The target is the MATH domain of ubiquitin carboxyl-terminal hydrolase 7 from Drosophila melanogaster.

Target sequence: ETTFSFTVENVVQLKSQRLSPPVYVRMLPWRIMVIPNDRALGFFLQCNGENDSPTWSCNAIAELRLKCHKPDAQPFTRARIKHLFYSKENDYGYSNFITWQELKDSEKSYVHNNSITLEVHV

Starting nanobody, numbered sequentially along the chain: EVKLVESGGGLVQPGGSLRLSCAASGSTISNFIMGWYRQTPGKQRDLVADIYKNHPAYYGDSVKGRFTISRDNTKNTVYLQMNSLKPEDTAVYYCYGVNRAGGSYWGQGTQVTVSS

A model of the two together, with the target as the first chain:
């Protein structure tokens, strides 16, 4: 089991995909991937996305988390994902993880310094 | 240029079913987030459903359990199966797509009317 995080800077101005640096778990590189869409931020976990080899695969259960910056607050999450990652299906997550309206709500304390922190527990 | 064209709208009685199609041209949509929005006059567009690859589809609360979004990449087409239709579902339905570069695309809409 591993937990890793990625801070998305300038999140209000995000207009294209961003991909975190890799974190190696079970000898495979894992990345947080975000895709902005019209209504919401998409948040996905990618495994070994640069390797097209048919020889690797990994079953994983993961929790995708958006940090709340209030003390002792629980992160925003969706149902855990369960997915077999391999070269043709190397990412999995939620295209509508959180709406922009909720993300930018100052009372929710997700945004800090025009940035958000995403976390994955695999 | 990416174009999205909706079809399958029409008039249907409450409790009935319709299947909307969104045919894409100008690019393959296999890596797009694809979805359906709907709009009644004087209101903002409301997200009905979206789908990305084989990931869990998203559904708005008012349609969950009644609508199903799907895609057929060989036909470059996205579908919305609408069952158990209610008068509240009456709206113009728009196909929507977003690519990884941040480009977004909208169809021109298809009218769905649920009325006795």
């Amino acid at each position: 089991e591993t937990t890793f995080s990625f801070t998305v800077e300038n999140v209000v101005q995000l207009k294209s995909q961003r991909l975190s640096p890799p974190v190696y778990v079970r000898m495979l590189p894992w990345r947080i991937m975000v895709i902005p869409n019209d209504r919401a931020l998409g948040f996905f976990l990618q495994c070994n996305g640069e390797n097209d080899s048919p020889t690797w695969s990994c079953n994983a259960i993961a929790e995708l988390r958006l940090k709340c910056h209030k003390p002792d607050a629980q992160p925003f999450t969706r149902a855990r994902i369960k997915h077999l990652f391999y070269s043709k299906e190397n990412d999995y997550g939620y295209s509508n993880f959180i709406t922009w309206q909720e993300l930018k709500d100052s009372e929710k304390s997700y945004v800090h310094n025009n940035s958000i922190t995403l976390e994955v527990h695999v | 240029e990416v174009k999205l064209v909706e079809s399958g709208g029409g008039l249907v009685q409450p409790g009935g079913s319709l299947r909307l199609s969104c045919a894409a041209s100008g690019s393959t949509i296999s890596n797009f987030i694809m979805g359906w929005y709907r709009q009644t006059p004087g209101k903002q567009r409301d997200l009905v459903a979206d789908i990305y690859k084989n990931h869990p589809a998203y559904y708005g609360d008012s349609v969950k359990g009644r609508f199903t979004i799907s895609r057929d990449n060989t036909k470059n087409t996205v579908y919305l199966q609408m069952n158990s239709l209610k008068p509240e579902d009456t709206a113009v339905y728009y196909c929507y797509g977003v690519n990884r570069a941040g480009g977004s695309y909208w169809g021109q809409g298809t009218q769905v009317t649920v009325s006795s």

Every structure and outcome here is a computed prediction, and none has been checked by experiment.

## Step 1: N54T

We begin in the binder's CDR2, where N54 hydrogen-bonds to target E89. In our computational screen, N54T is predicted to leave binding essentially unchanged. Threonine makes the same bond, so either small polar residue seems to serve. The starting design remains the current lead.

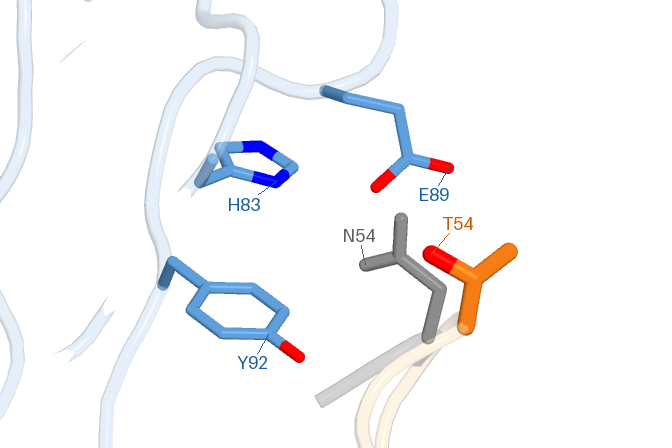
N54T beside target H83, E89 and Y92, with the old side chain gray, the new one orange and target residues blue. The close-ups each come from a single predicted structure, whose polar contacts are dashed; a bond that most other predictions lack is treated as absent in the text.

## Step 2: V98F

In CDR3, binder V98 rests against target N37. If V98F is tested, it should come out about level with the current lead. The ring reaches target I35 and P36 instead, and binder R100 also meets I35. These greasy contacts bring no clear benefit, so we keep valine.

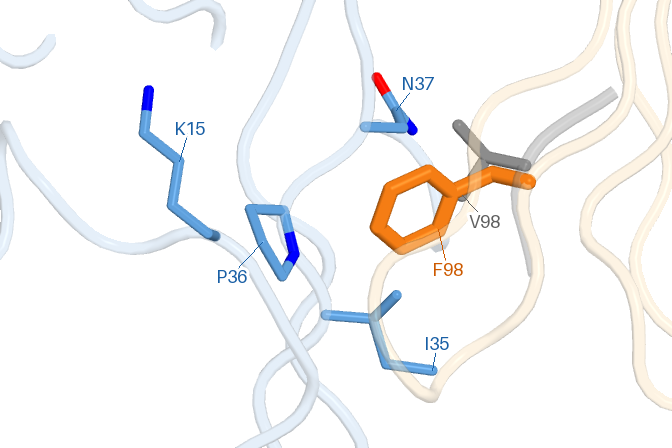
V98F with target I35, P36 and N37.

## Step 3: I33L/V98F/A101G

Binder I33, in CDR1, lies against target I35 and S95. In CDR3, V98 touches target N37, and A101 grazes target K15 and S16. Built from the current lead, I33L/V98F/A101G is predicted to be the weaker binder, and it cannot be placed reliably on the target. Since V98F alone is neutral, suspicion falls on leucine's different branching, glycine's flexibility or the combination.

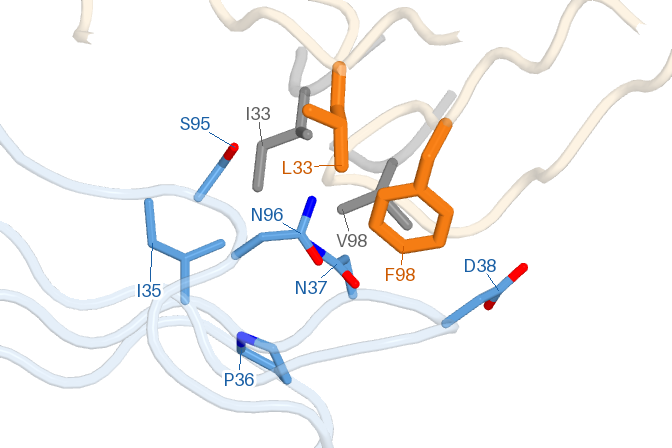
I33L and V98F near target I35, P36, N37 and S95.

## Step 4: Y58P

Binder Y58, in CDR2, leans on target N96. Our screen predicts that Y58P weakens binding, and the binding geometry becomes uncertain. Proline removes the broad aromatic face and constrains the backbone, and either could be responsible.

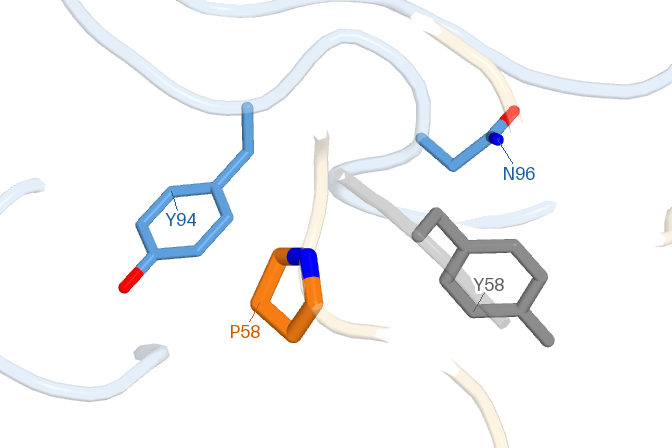
Y58P near target Y94 and N96.

## Step 5: D50K/P56V/G102Y

In CDR2, binder D50 hydrogen-bonds to target S95, and P56 sits against target Y92. G102, in CDR3, only brushes target K15 and S16. If tested, D50K/P56V/G102Y should fall far behind the current lead. No dependable arrangement of the complex emerges. Reversing a charge, freeing a proline's backbone and adding bulk at a glycine could each hurt, and we cannot separate them.

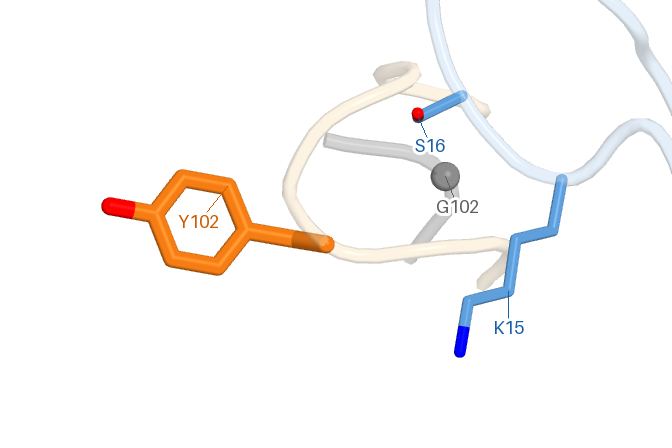
G102Y, laid onto the earlier design's pose, near target K15 and S16.

## Step 6: D50R/Y52V/N54T

Within the binder's CDR2, D50 bonds to target S95, Y52 covers target I35 and F44, and N54 bonds to target E89. The D50R/Y52V/N54T variant is expected to bind far more weakly than the current lead, and its position on the target is unresolved. N54T is harmless alone, which points toward the long positive side chain at 50, the missing ring at 52, or both.

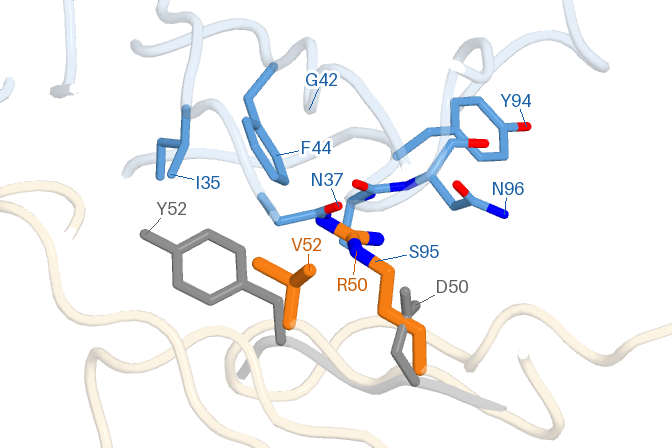
D50R and Y52V, laid onto the earlier design's pose, with target I35, N37, F44 and S95.

## Step 7: I33N

Back in CDR1, binder I33 contacts target I35 and S95. In our screen, I33N is predicted to weaken binding sharply, leaving no trustworthy pose. Asparagine is similar in size but polar, so it probably makes a poor partner for the hydrocarbon side chain of target I35.

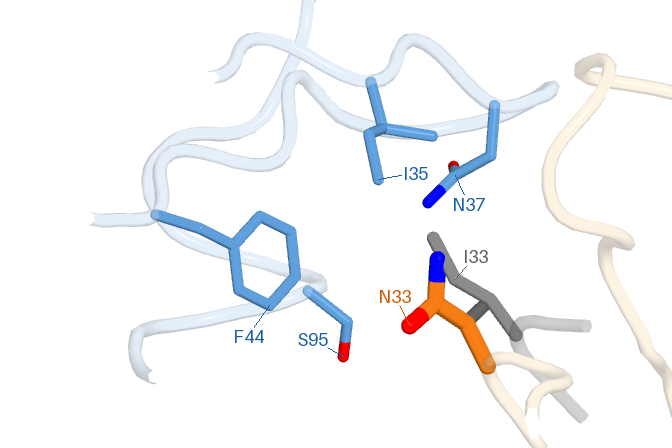
I33N with target I35, N37, F44 and S95.

## Step 8: H55S

Binder H55, in CDR2, presses against target F44, D91 and Y92. It also hydrogen-bonds to the D91 side chain and the backbones of D91 and G93. If H55S is tested, it should come out far ahead of the current lead.

Serine keeps only the bond to the G93 backbone, while binder Y52 now settles against target D91. Perhaps histidine crowds this spot, and a smaller residue lets the loop seat better. Notice that a residue rich in contacts need not be the best fit. H55S becomes the current lead.

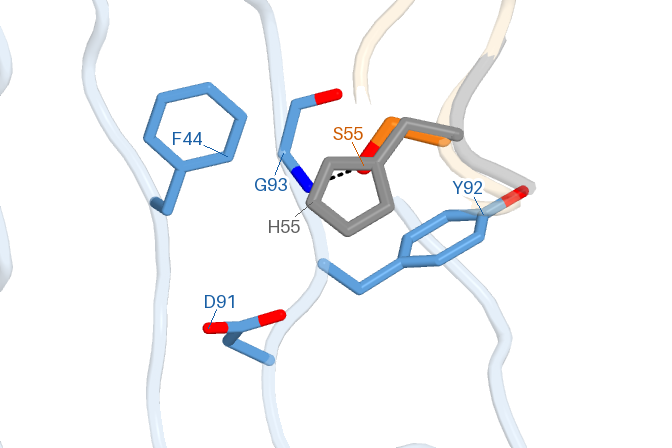
H55S with target F44, D91, Y92 and G93.

## Step 9: Y58N

We return to binder Y58 and its contact with target N96. Made from the current lead, Y58N is predicted to be a much weaker binder. Asparagine still touches N96 and adds a hydrogen bond to it, but binder D50 loses the bond it makes to N96 in the lead. Taken with Y58P, this suggests that the ring offers support that a small polar group cannot replace.

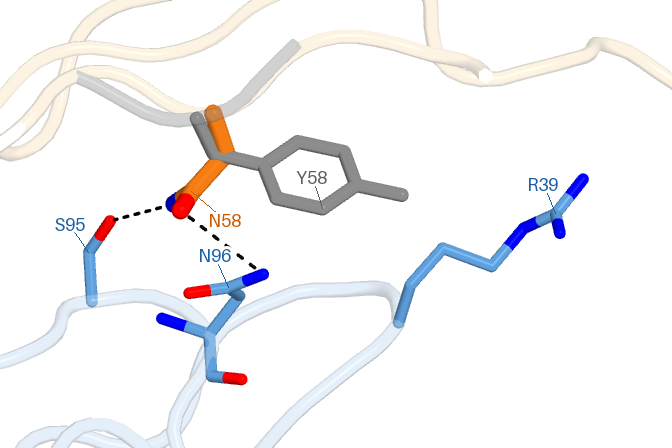
Y58N with target R39, S95 and N96.

## Step 10: I33T/R100Y/A101H

Binder I33 meets target I35 and S95, and A101 skims target K15 and S16. R100, in CDR3, forms a salt bridge with target D91 and lies along target Q17, with hydrogen bonds that include a backbone pairing. Our screen predicts that I33T/R100Y/A101H greatly weakens binding, and the complex cannot be modelled with confidence. Polarity at 33 and lost charge at 100 are plausible causes, though neither is isolated from the added bulk at 101.

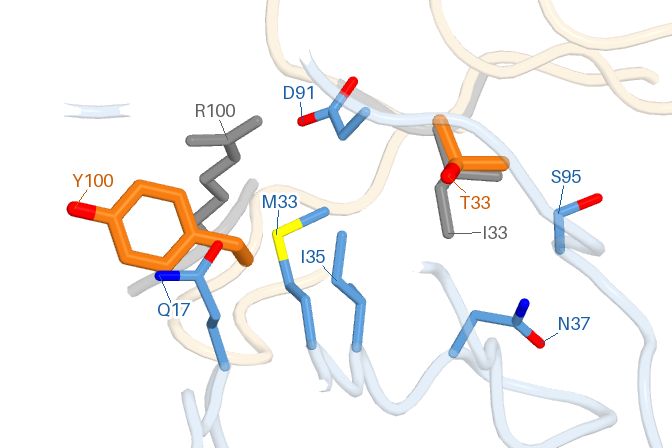
R100Y and I33T, laid onto the earlier design's pose, near target Q17, I35, D91 and S95.

## Step 11: Y96F

Binder Y96, in CDR3, touches target D38 and hydrogen-bonds to its backbone. If tested, Y96F should finish roughly level with the current lead. Without the hydroxyl, the ring makes no lasting contact with the target, so that interaction apparently contributes little. The lead keeps its tyrosine.

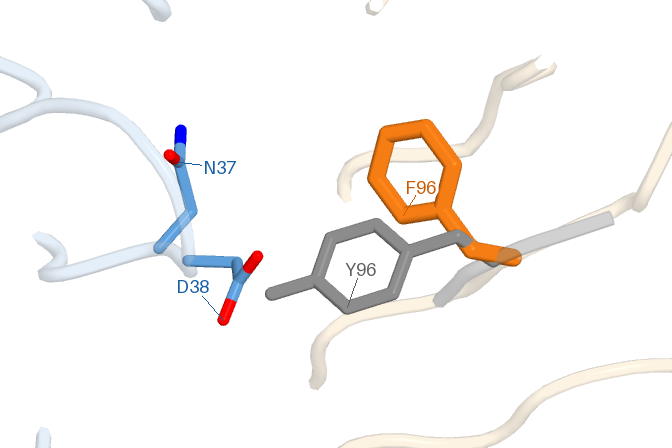
Y96F near target N37 and D38.

## Step 12: N54T/V98F/G103S

Binder N54 touches and bonds to target E89, V98 rests on target N37, and G103, in CDR3, has no stable target contact. Built from the current lead, N54T/V98F/G103S is predicted to be the stronger binder.

T54 preserves the E89 contacts, F98 lies on target I35 and P36, and S103 still has no steady partner. Binder I33 now reaches target N37, and binder framework residue Y37 touches and hydrogen-bonds to target D38. N54T and V98F were each neutral before H55S, and G103S has no separate test, so no single substitution gets the credit. All three enter the current lead.

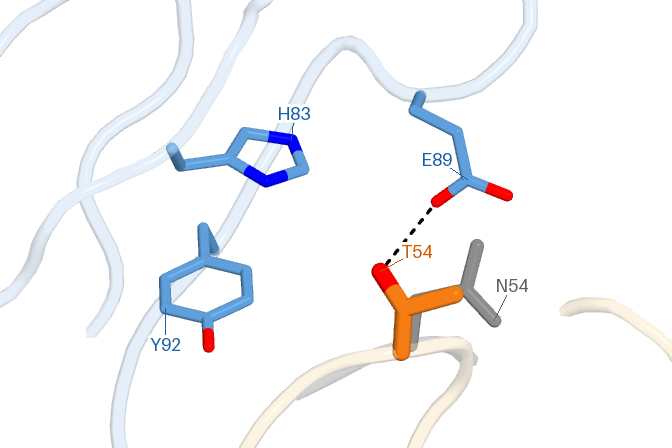
N54T with target H83, E89 and Y92.

## Step 13: D50N/Y58F/R100Y

Binder D50 now bonds to target N37, S95 and N96, and Y58 leans on N96. R100 pairs with the target Q17 backbone, touches Q17 and I35, and bridges to D91. In our screen, D50N/Y58F/R100Y is predicted to weaken binding substantially.

N50 loses the N37 bond, while F58 stays on N96. Y100 holds Q17 but gives up I35 and the salt bridge. Binder F98 picks up target N37, but binder I33 leaves target S95 and binder T54 loses its bond to target E89. Removing the charges at 50 and 100 may be the main cost, although the substitutions are confounded.

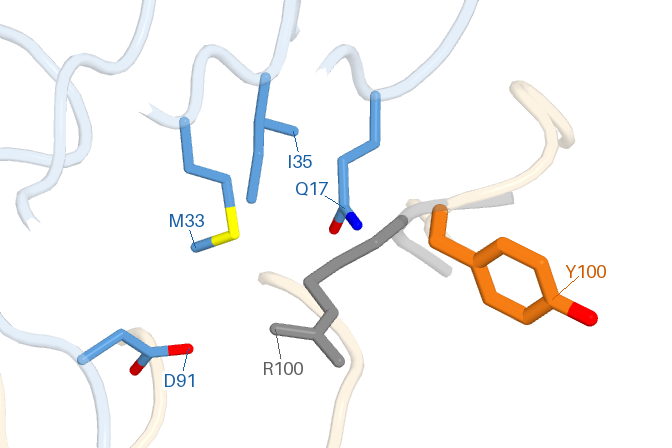
R100Y with target Q17, M33, I35 and D91.

## Step 14: S55W

Binder S55 hydrogen-bonds to the backbone of target G93. If S55W is tested, it should land far behind the current lead. No convincing pose is found. Tryptophan lacks the hydroxyl and is probably too large for the space beside target F44 and Y92, consistent with the result for histidine.

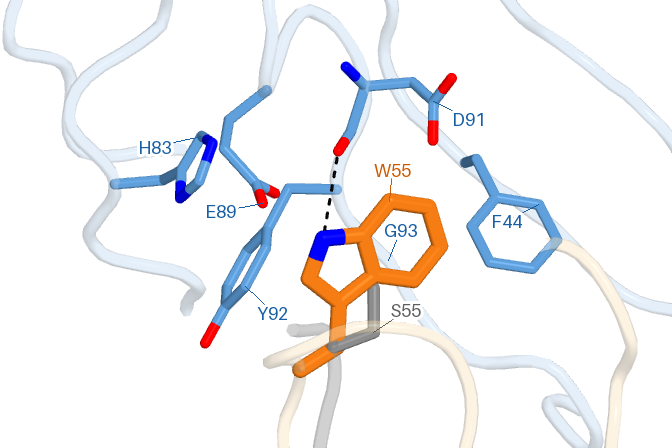
S55W with target F44, D91, Y92 and G93.

## Step 15: I33L/T54N/S55H

Binder I33 touches target I35, N37 and S95, T54 engages target E89, and S55 bonds to the target G93 backbone. The I33L/T54N/S55H variant is expected to bind much more weakly than the current lead.

Leucine loses I35, asparagine keeps the E89 bond, and histidine returns to target F44, D91 and Y92 without bonding to G93. Binder Y96 gains a bond to target D38, and binder F98 touches target N37. However, binder Y37 lets go of D38, and binder D50 loses its N37 bond. Step 8 makes histidine a likely culprit, though leucine may contribute.

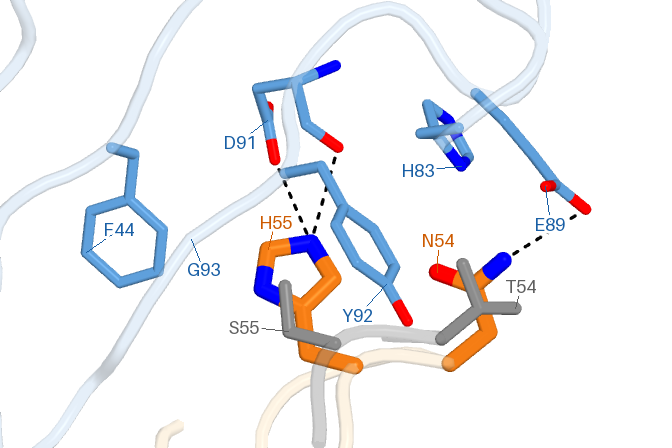
S55H and T54N with target F44, E89, D91, Y92 and G93.

## Step 16: D50S

Binder D50 hydrogen-bonds to target N37, S95 and N96. Our screen predicts that D50S weakens binding severely. Serine retains only the N96 bond. Aspartate's carboxylate seems to have the reach and the accepting oxygens to link these polar residues, which also fits the setbacks in variants carrying lysine, arginine or asparagine here.

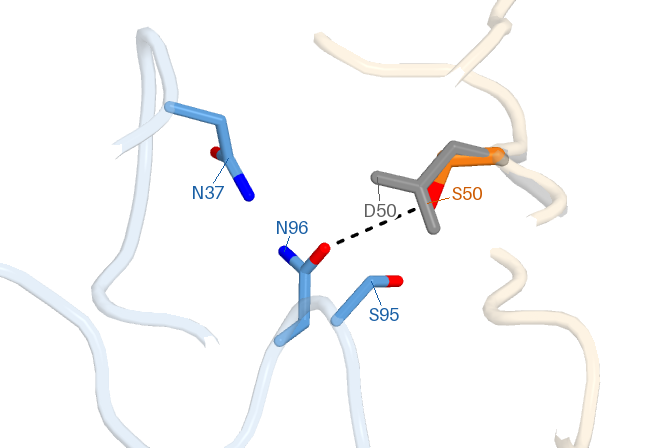
D50S with target N37, S95 and N96.

## Step 17: S55T

Again we look at binder S55 and its bond to the target G93 backbone. If tested, S55T should trail the current lead by a wide margin, and its placement on the target is unreliable. Threonine keeps a hydroxyl, so its extra methyl group may crowd the site or disturb the loop's shape.

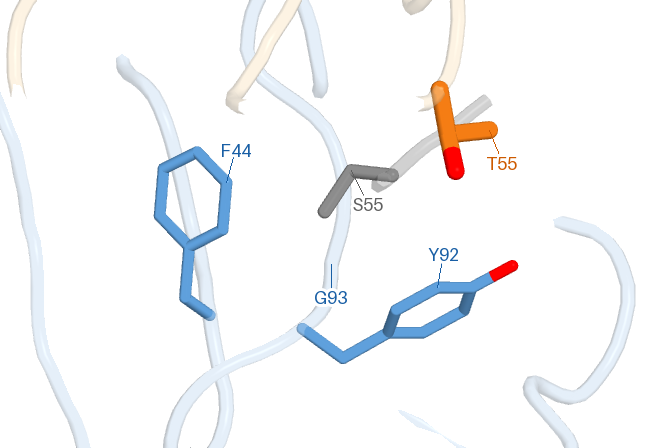
S55T, laid onto the earlier design's pose, with target F44, Y92 and G93.

## What this target wants

The best design comes from step 12 and carries N54T/H55S/V98F/G103S. It is predicted to bind far better than the start, with a confidently modelled interface.

Final sequence: EVKLVESGGGLVQPGGSLRLSCAASGSTISNFIMGWYRQTPGKQRDLVADIYKTSPAYYGDSVKGRFTISRDNTKNTVYLQMNSLKPEDTAVYYCYGFNRAGSSYWGQGTQVTVSS

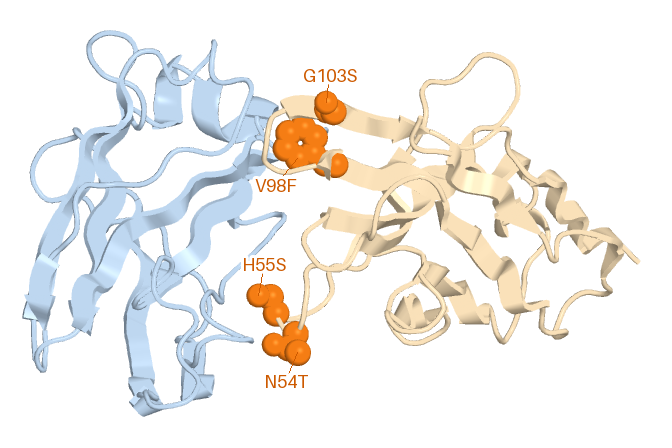
The whole final complex, with the target pale blue, the binder pale orange and side chains that differ from the start as orange spheres.

The predictions most clearly favor serine at binder position 55, bonded to the target G93 backbone, over histidine, tryptophan or even threonine. They favor aspartate at 50 for target N37, S95 and N96, hydrophobic isoleucine at 33 against target I35, and tyrosine's ring at 58 against target N96.

The modelled interface also uses binder Y52 on target M33, I35, F44 and D91, binder P56 on target Y92 and Y94, and salt bridges from binder K53 and R100 to target D91. These look worth keeping, although none was changed alone. There is more freedom at 54, which accepts asparagine or threonine, and at 96, which can lose its hydroxyl. Position 98 takes valine or phenylalanine, with the predicted gain appearing only for T54, F98 and S103 together.

The predictions argue against extra bulk at 55, replacing the carboxylate at 50, polarity at 33 and losing the ring at 58. Against this target, they favor a close fit over a longer list of contacts.